A minibinder against a DUF6933 domain-containing protein

Let's begin with a tryptophan. It sits on a helix of our target, a bacterial DUF6933 domain-containing protein, in a site where aromatic rings mingle with polar and charged side chains. We are going to follow a 77-residue minibinder against that site as its side chains change. Every structure and every shift in binding here comes from computation, and none from measurement.

Here is the target: MFVLRCTQKLLDRLSSKPDPEIAPPDTVLGDWYANLIRVGRIQVVLAVSERSLLPVVVPARDSRTLVQRLCEALEPILTEIGVSADEAAAERGAMQRWAVGKTANRRVLGSLNDLAFQLHVGLLNFPDRTLTAQSLWLAKTPLKVIDYGAPDQATLAAFAAHRALQAAIGR

And here is the starting binder: MKKKTTVKDFNWLIGKYYPPIWWFVVEMHKQGKEVSEEEFLNFLLELAREAGLEVNPNDPEFRKLLREYLEYFNARN

Predicted structure:
Amino acid sequence: MFVLRCTQKLLDRLSSKPDPEIAPPDTVLGDWYANLIRVGRIQVVLAVSERSLLPVVVPARDSRTLVQRLCEALEPILTEIGVSADEAAAERGAMQRWAVGKTANRRVLGSLNDLAFQLHVGLLNFPDRTLTAQSLWLAKTPLKVIDYGAPDQATLAAFAAHRALQAAIGR
Amino acid sequence: MKKKTTVKDFNWLIGKYYPPIWWFVVEMHKQGKEVSEEEFLNFLLELAREAGLEVNPNDPEFRKLLREYLEYFNARN
Repeated sequence: MFVLRCTQKLLDRLSSKPDPEIAPPDTVLGDWYANLIRVGRIQVVLAVSERSLLPVVVPARDSRTLVQRLCEALEPILTEIGVSADEAAAERGAMQRWAVGKTANRRVLGSLNDLAFQLHVGLLNFPDRTLTAQSLWLAKTPLKVIDYGAPDQATLAAFAAHRALQAAIGR
Repeated sequence: MKKKTTVKDFNWLIGKYYPPIWWFVVEMHKQGKEVSEEEFLNFLLELAREAGLEVNPNDPEFRKLLREYLEYFNARN
């Protein structure tokens, strides 16, 4: 269970009303903040994790499948950065229950905007990169909000912390 | 050999090396220093050399873009 927290541009594209009642997420990476990005004829959604700022880029087309496509794109990104296949599958499974919400955390929104600026540069100058390659490239950039860590390293740390908590509890 | 660079060449360089440029700025800020124009120029010239790009460090368009990006990177870190 998580909330996809959309900018107003993305909410308008989805024709969705945000849910006013919002439960805390039970996913390792928390809620996701998403924005619609346009570079010439290219239209994508950039989504970032609330907790690690891990970026995932998917095509903007077909708003009805957006969250499913986000989850499908996330799994290989997680394994590529070094999250185990079992943990990546579990995270995708936990994300099958979702709601739409508004952006709330201004620090996360600021990081989304910084990554959107970088993505614009990448799409303009390297349009032949796959969106997975753009996502992995974004994930290497240090961000102040996560103490100048990179999102890929912050994601690995989030899963390691989750494993440690599960081990402590399962004794 | 051209002594000028274009907006395309500068933006290509930034796009290729965006993460290591951010890391360079972050490491300077951890030392309590803002990155100077000369330091940023020298770093970009090293990256251009690695990429096989011929750039003119005195090109006014190159310097204008360099200052704009440097201001952005220093402000965001």

Our tryptophan is the target's W137, and the binder's first helix meets it with G15, Y18 and P19. Earlier in that helix, W12 and K16 lie against target F126. Further along, W22, W23 and V26 reach the target loop carrying T141, P142 and Y148. From the binder's third helix, Y69 and Y72 rest on target F117, while Y72 and R76 make polar contacts with target D114. Each variant is built on the best design so far, which we call the parent, and is compared with it.

1. We check W23F in silico, and it looks like a downgrade. This first-helix tryptophan rests on target P142, and so does the phenylalanine. Elsewhere, binder W22 gains contact with target D114, but binder K16 leaves target F126, and the backbone of binder N77 loses its hydrogen bond to target Y148. Perhaps the smaller ring lets the binder settle differently. We keep W23.

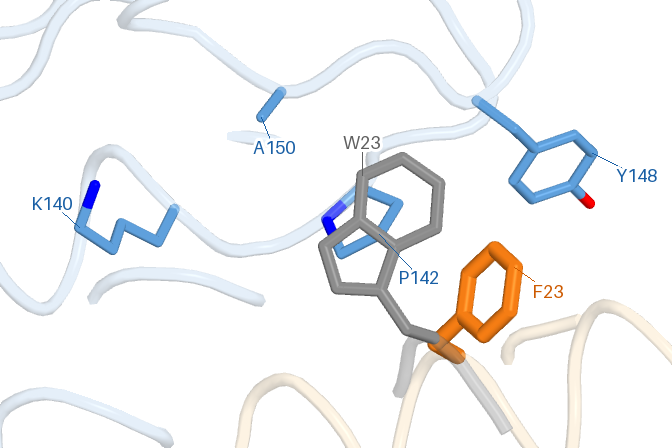
W23F, with the old side chain in gray, the new one in orange, and target K140, P142, Y148 and A150 in blue. Here and below, any dashes link polar atoms that lie close in one sampled model; the discussion ignores those that don't recur across predictions.

2. With I14D, predicted engagement of the target falls sharply. The isoleucine, also on the first helix, only grazes target V121, and with aspartate the binder can no longer be placed reliably. That leaves no new contacts to inspect. One plausible reading is that a charge is costly beside a greasy valine, or that the isoleucine helps hold the binder's own fold together. I14 stays.

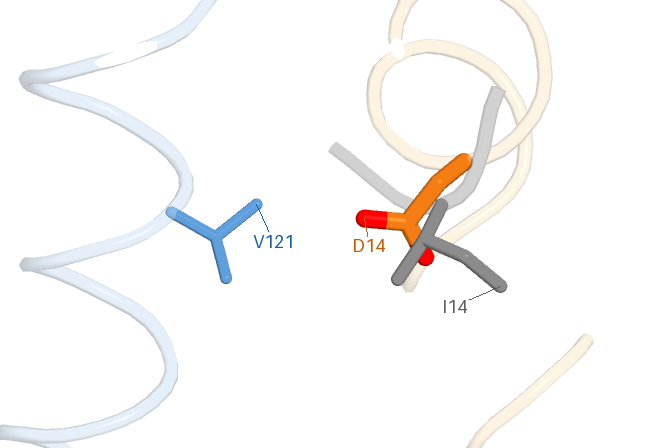
The I14D substitution beside target V121.

3. Following K16F, computed affinity turns out about the same. The lysine on the first helix leans against target F126, and the phenylalanine takes over that contact. You might expect more from pairing aromatic rings, but lysine has a long hydrocarbon stem, which may already supply the packing available here. The parent keeps its lysine.

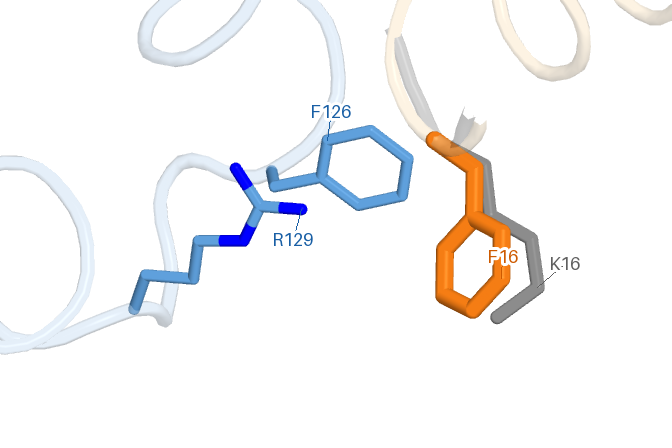
K16F, shown with target F126 and R129.

4. Swapping in G15A is expected to leave us with a roughly equal binder. The glycine, in the first helix, hydrogen-bonds through its backbone to target W137, whereas the alanine sits against target N125 and F126. Binder W23 picks up target G149, but binder K16 and Y69 come away from target F126 and F117, and binder Y72 loses its hydrogen bond to target D114. The gains and losses seem to cancel, and we stay with glycine.

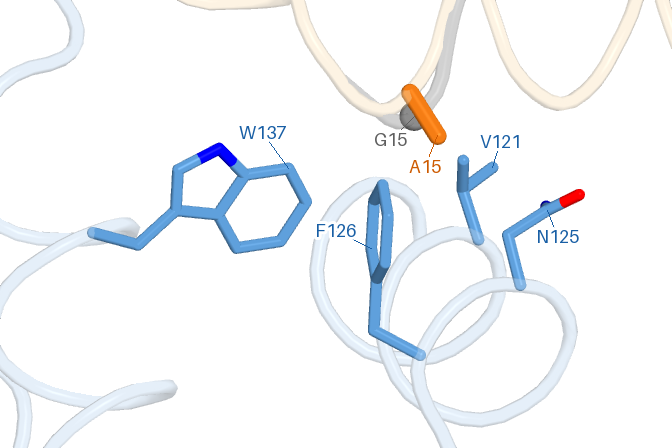
G15A among target V121, N125, F126 and W137.

5. For N11V, the prediction reads strongly affinity-reducing. The asparagine, early in the first helix, makes only glancing contact with target V121 and N125, and the valine variant has no dependable bound arrangement. We have traded a polar amide for a branched hydrocarbon that helices tend to dislike. That may matter, but such light contacts don't explain so large a loss. The substitution is dropped.

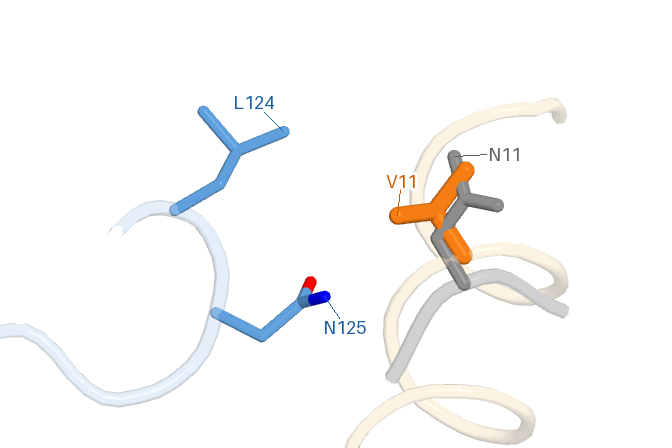
N11V near target L124 and N125.

6. Put through the same computation, N11I looks like a major downgrade. Where the asparagine brushes target V121 and N125, isoleucine again leaves us without a trustworthy complex. Like valine, it branches right next to the backbone, so the two may share a problem, although we cannot single out branching as the cause. The parent is unchanged.

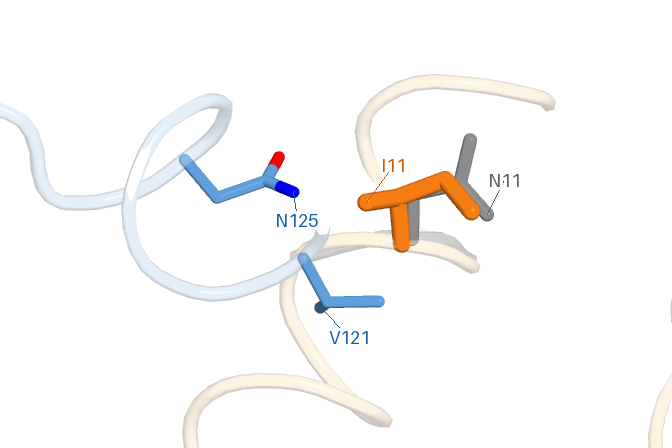
N11I near target V121 and N125.

7. With F43H, modelled engagement of the target strengthens. This position lies on the binder's second helix, and neither phenylalanine nor histidine keeps up any contact with the target, so the interface offers no direct explanation. A smaller, more polar ring might alter how the binder's helices sit together. We carry H43 forward in the new parent.

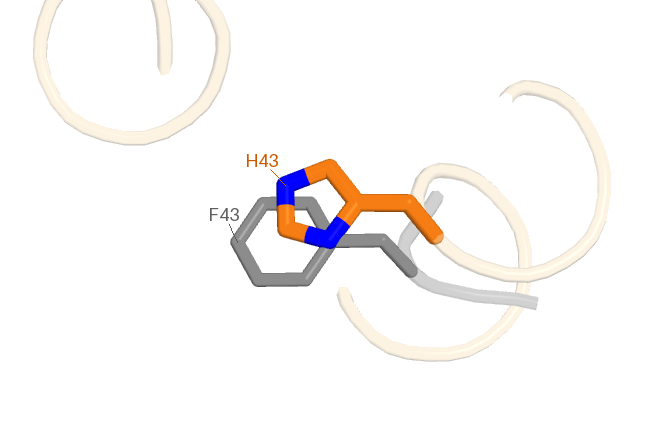
F43H, with no target residue near enough to be drawn.

8. Following W23V and Y72H together, predicted affinity comes out lower. On the first helix, valine still touches target P142. On the third, histidine still lies against target F117 but lacks the tyrosine's hydrogen bond to target D114. Binder R76 also gives up its salt bridge to D114 for a hydrogen bond to target Q118, while binder Y18 and Y69 lose contact with target F117 and V121, respectively. A looser hold on the aspartate is a reasonable suspect, but we cannot divide the blame between the substitutions. Neither is kept.

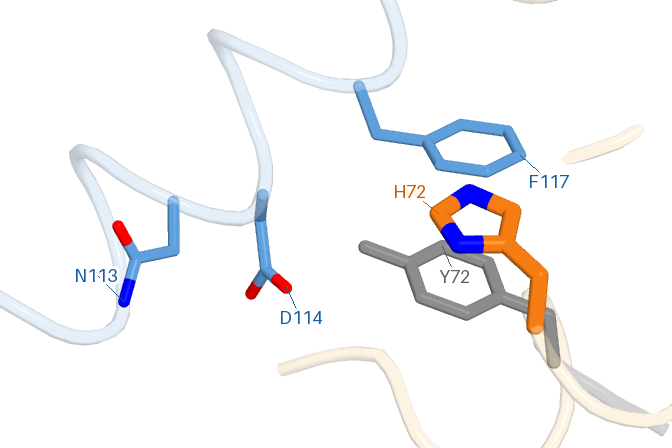
The Y72H substitution with target N113, D114 and F117.

9. Swapping in P19H is predicted to leave a weaker binder. The proline in the first helix nestles against target W137 and K140. Histidine keeps those contacts, adds packing against target T141, and hydrogen-bonds to target Q118, T141 and the backbone of W137. Binder W23 also reaches target Y148. However, binder G15 loses its backbone hydrogen bond to W137, and binder Y69 leaves target V121. New hydrogen bonds must repay the cost of shedding water, and the compact proline may simply fit better. We keep P19.

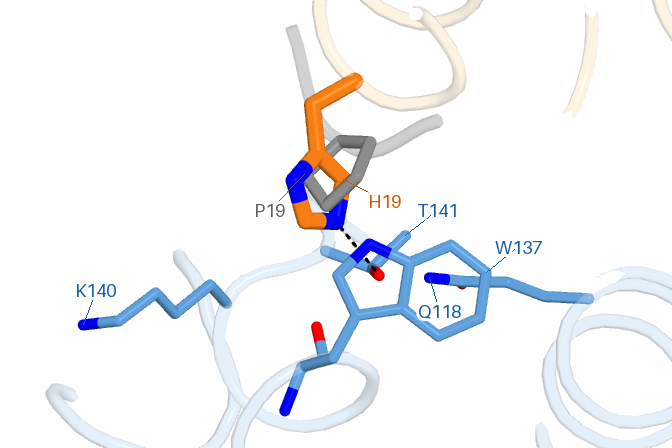
P19H with target Q118, W137, K140 and T141.

10. The computed verdict on N11K is strongly affinity-reducing. In the current parent, this first-helix asparagine hydrogen-bonds through its backbone to target N125, and lysine does the same, so the contacts leave the loss unexplained. Notice that lysine is unbranched and comfortable in helices, which means branching alone cannot account for this position. The lysine is not carried forward.

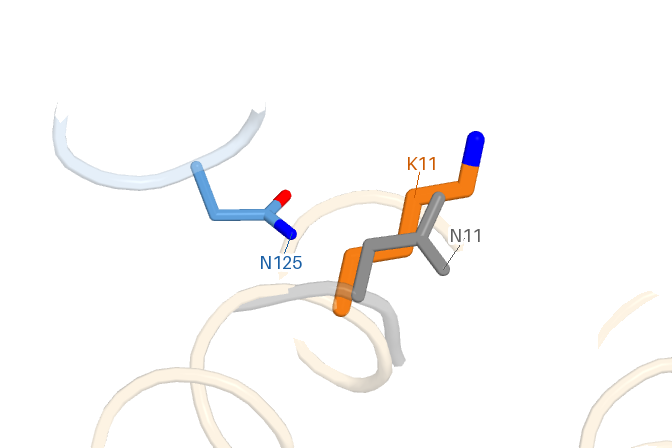
N11K beside target N125.

11. In silico, R76S looks like a step down. The arginine on the third helix forms a salt bridge with target D114, while the short, neutral serine makes no lasting contact. Binder Y18 and V26 gain packing against target T141 and P142, but binder W22 loses its hydrogen bond to the backbone of P142. The likely cost is leaving the aspartate without a positive partner from the binder. R76 remains.

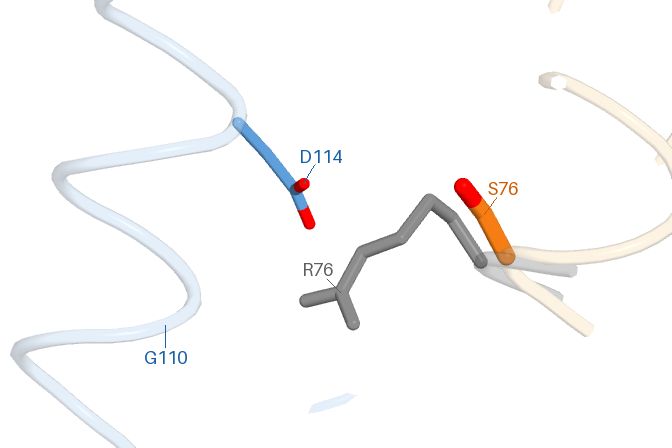
R76S, shown with target G110 and D114.

12. With W22Y, predicted engagement wanes. The first-helix tryptophan covers target T141 and P142 and hydrogen-bonds to the backbone of P142. Tyrosine preserves the packing but loses the bond, presumably because its hydroxyl sits differently from the indole nitrogen. It appears to give up a polar interaction and get nothing in return, and the parent stands.

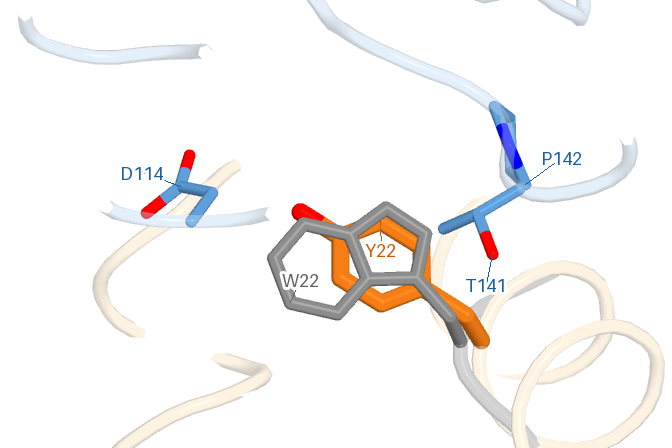
W22Y with target D114, T141 and P142.

13. Following W22R, computed affinity turns out higher. Arginine also loses the hydrogen bond to the target backbone and still lies along target T141 and P142, but its charged tip forms a salt bridge with target D114. Binder W23 and V26 gain contact with target G149 and P142 as well. Set beside tyrosine, this suggests that the charge pair more than repays the lost bond, while the long stem does the packing. R22 joins H43 in the parent.

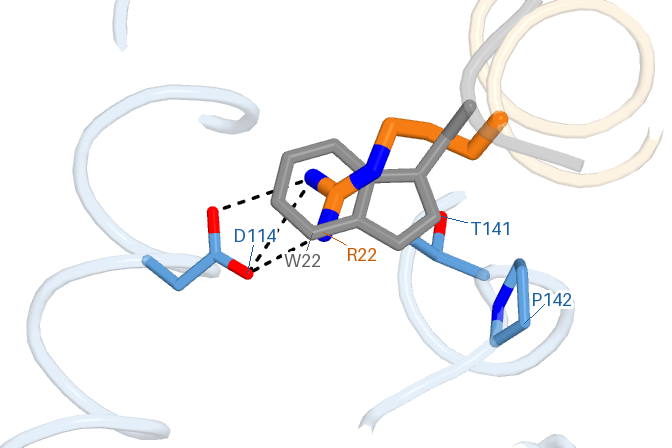
W22R with target D114, T141 and P142.

14. Bringing in V26F and Y69H is expected to weaken binding. The first-helix valine touches target P142 and Y148, whereas the bulkier phenylalanine keeps only P142. On the third helix, the tyrosine rests against target F117, and histidine has no consistent partner on the target. Each substitution gives up packing against an aromatic ring, so either or both could be responsible. We retain V26 and Y69.

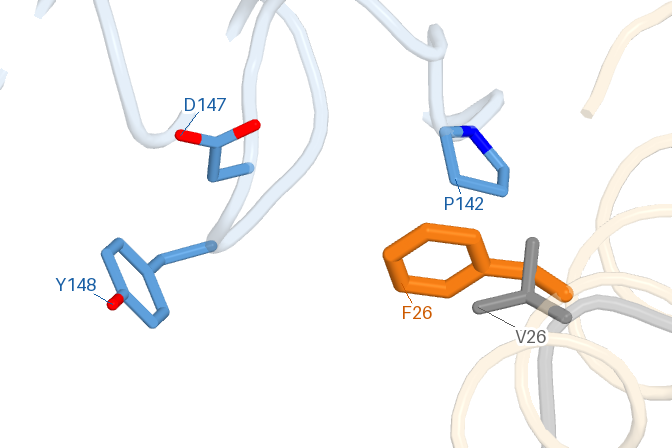
The V26F substitution with target P142, D147 and Y148.

15. For N11Y with N77L, the prediction reads affinity-enhancing. Tyrosine on the first helix only skims target V121 and N125, as the asparagine does. At the binder's tail, N77 lies against target Y148 and bonds to it through the backbone, while L77 directs its backbone hydrogen bond to target K144. Binder H29 and K30 now settle against Y148, and binder I14 against target V121. The shifted tail may free Y148 for new partners, but neither substitution is tested alone, so the credit belongs to the pair. We keep both.

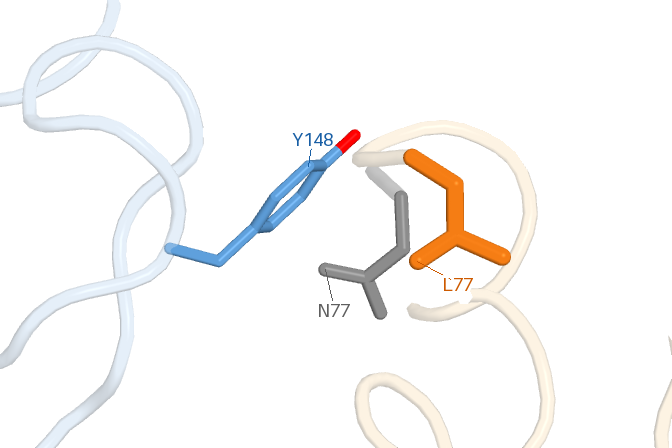
The N77L substitution beside target Y148.

That gives us the best design overall, carrying N11Y, W22R, F43H and N77L. It is predicted to bind far better than the starting design, and its interface is modelled with confidence.

Here is its sequence: MKKKTTVKDFYWLIGKYYPPIRWFVVEMHKQGKEVSEEEFLNHLLELAREAGLEVNPNDPEFRKLLREYLEYFNARL

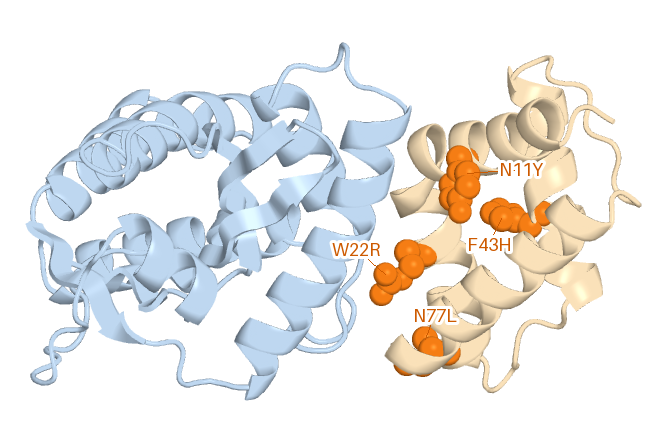
The whole final complex, with the target in pale blue, the binder in pale orange, and side chains that differ from the start as orange spheres.

So what does this target want from a binder? The predictions favor positive charge and hydrogen-bond donors around target D114. In the final model, binder R22 supplies the salt bridge and Y72 a hydrogen bond, while R76 stays in contact, though no longer as a salt bridge. Tyrosine at 22 and serine at 76 both lower predicted affinity.

Around that polar center, the predictions favor close packing on the target's rings. Binder Y18 and a compact P19 sit against target W137, with a small residue, glycine or alanine, at 15. A large ring at binder 23 and a modest valine at 26 meet the target's P142 loop, where V26, H29 and K30 share Y148. Binder tyrosines 69 and 72 cover target F117, though the evidence at 26, 69 and 72 comes only from paired substitutions. Target F126 takes binder W12, along with either lysine or phenylalanine at 16.

Finally, the predictions favor care at positions that hardly meet the target. They prefer histidine to phenylalanine at binder 43, and they accept tyrosine at 11 alongside leucine at 77. They argue strongly against aspartate at 14 and against valine, isoleucine or lysine at 11. And as histidine at 19 reminds us, they give no reason to choose a side chain just because it makes more contacts.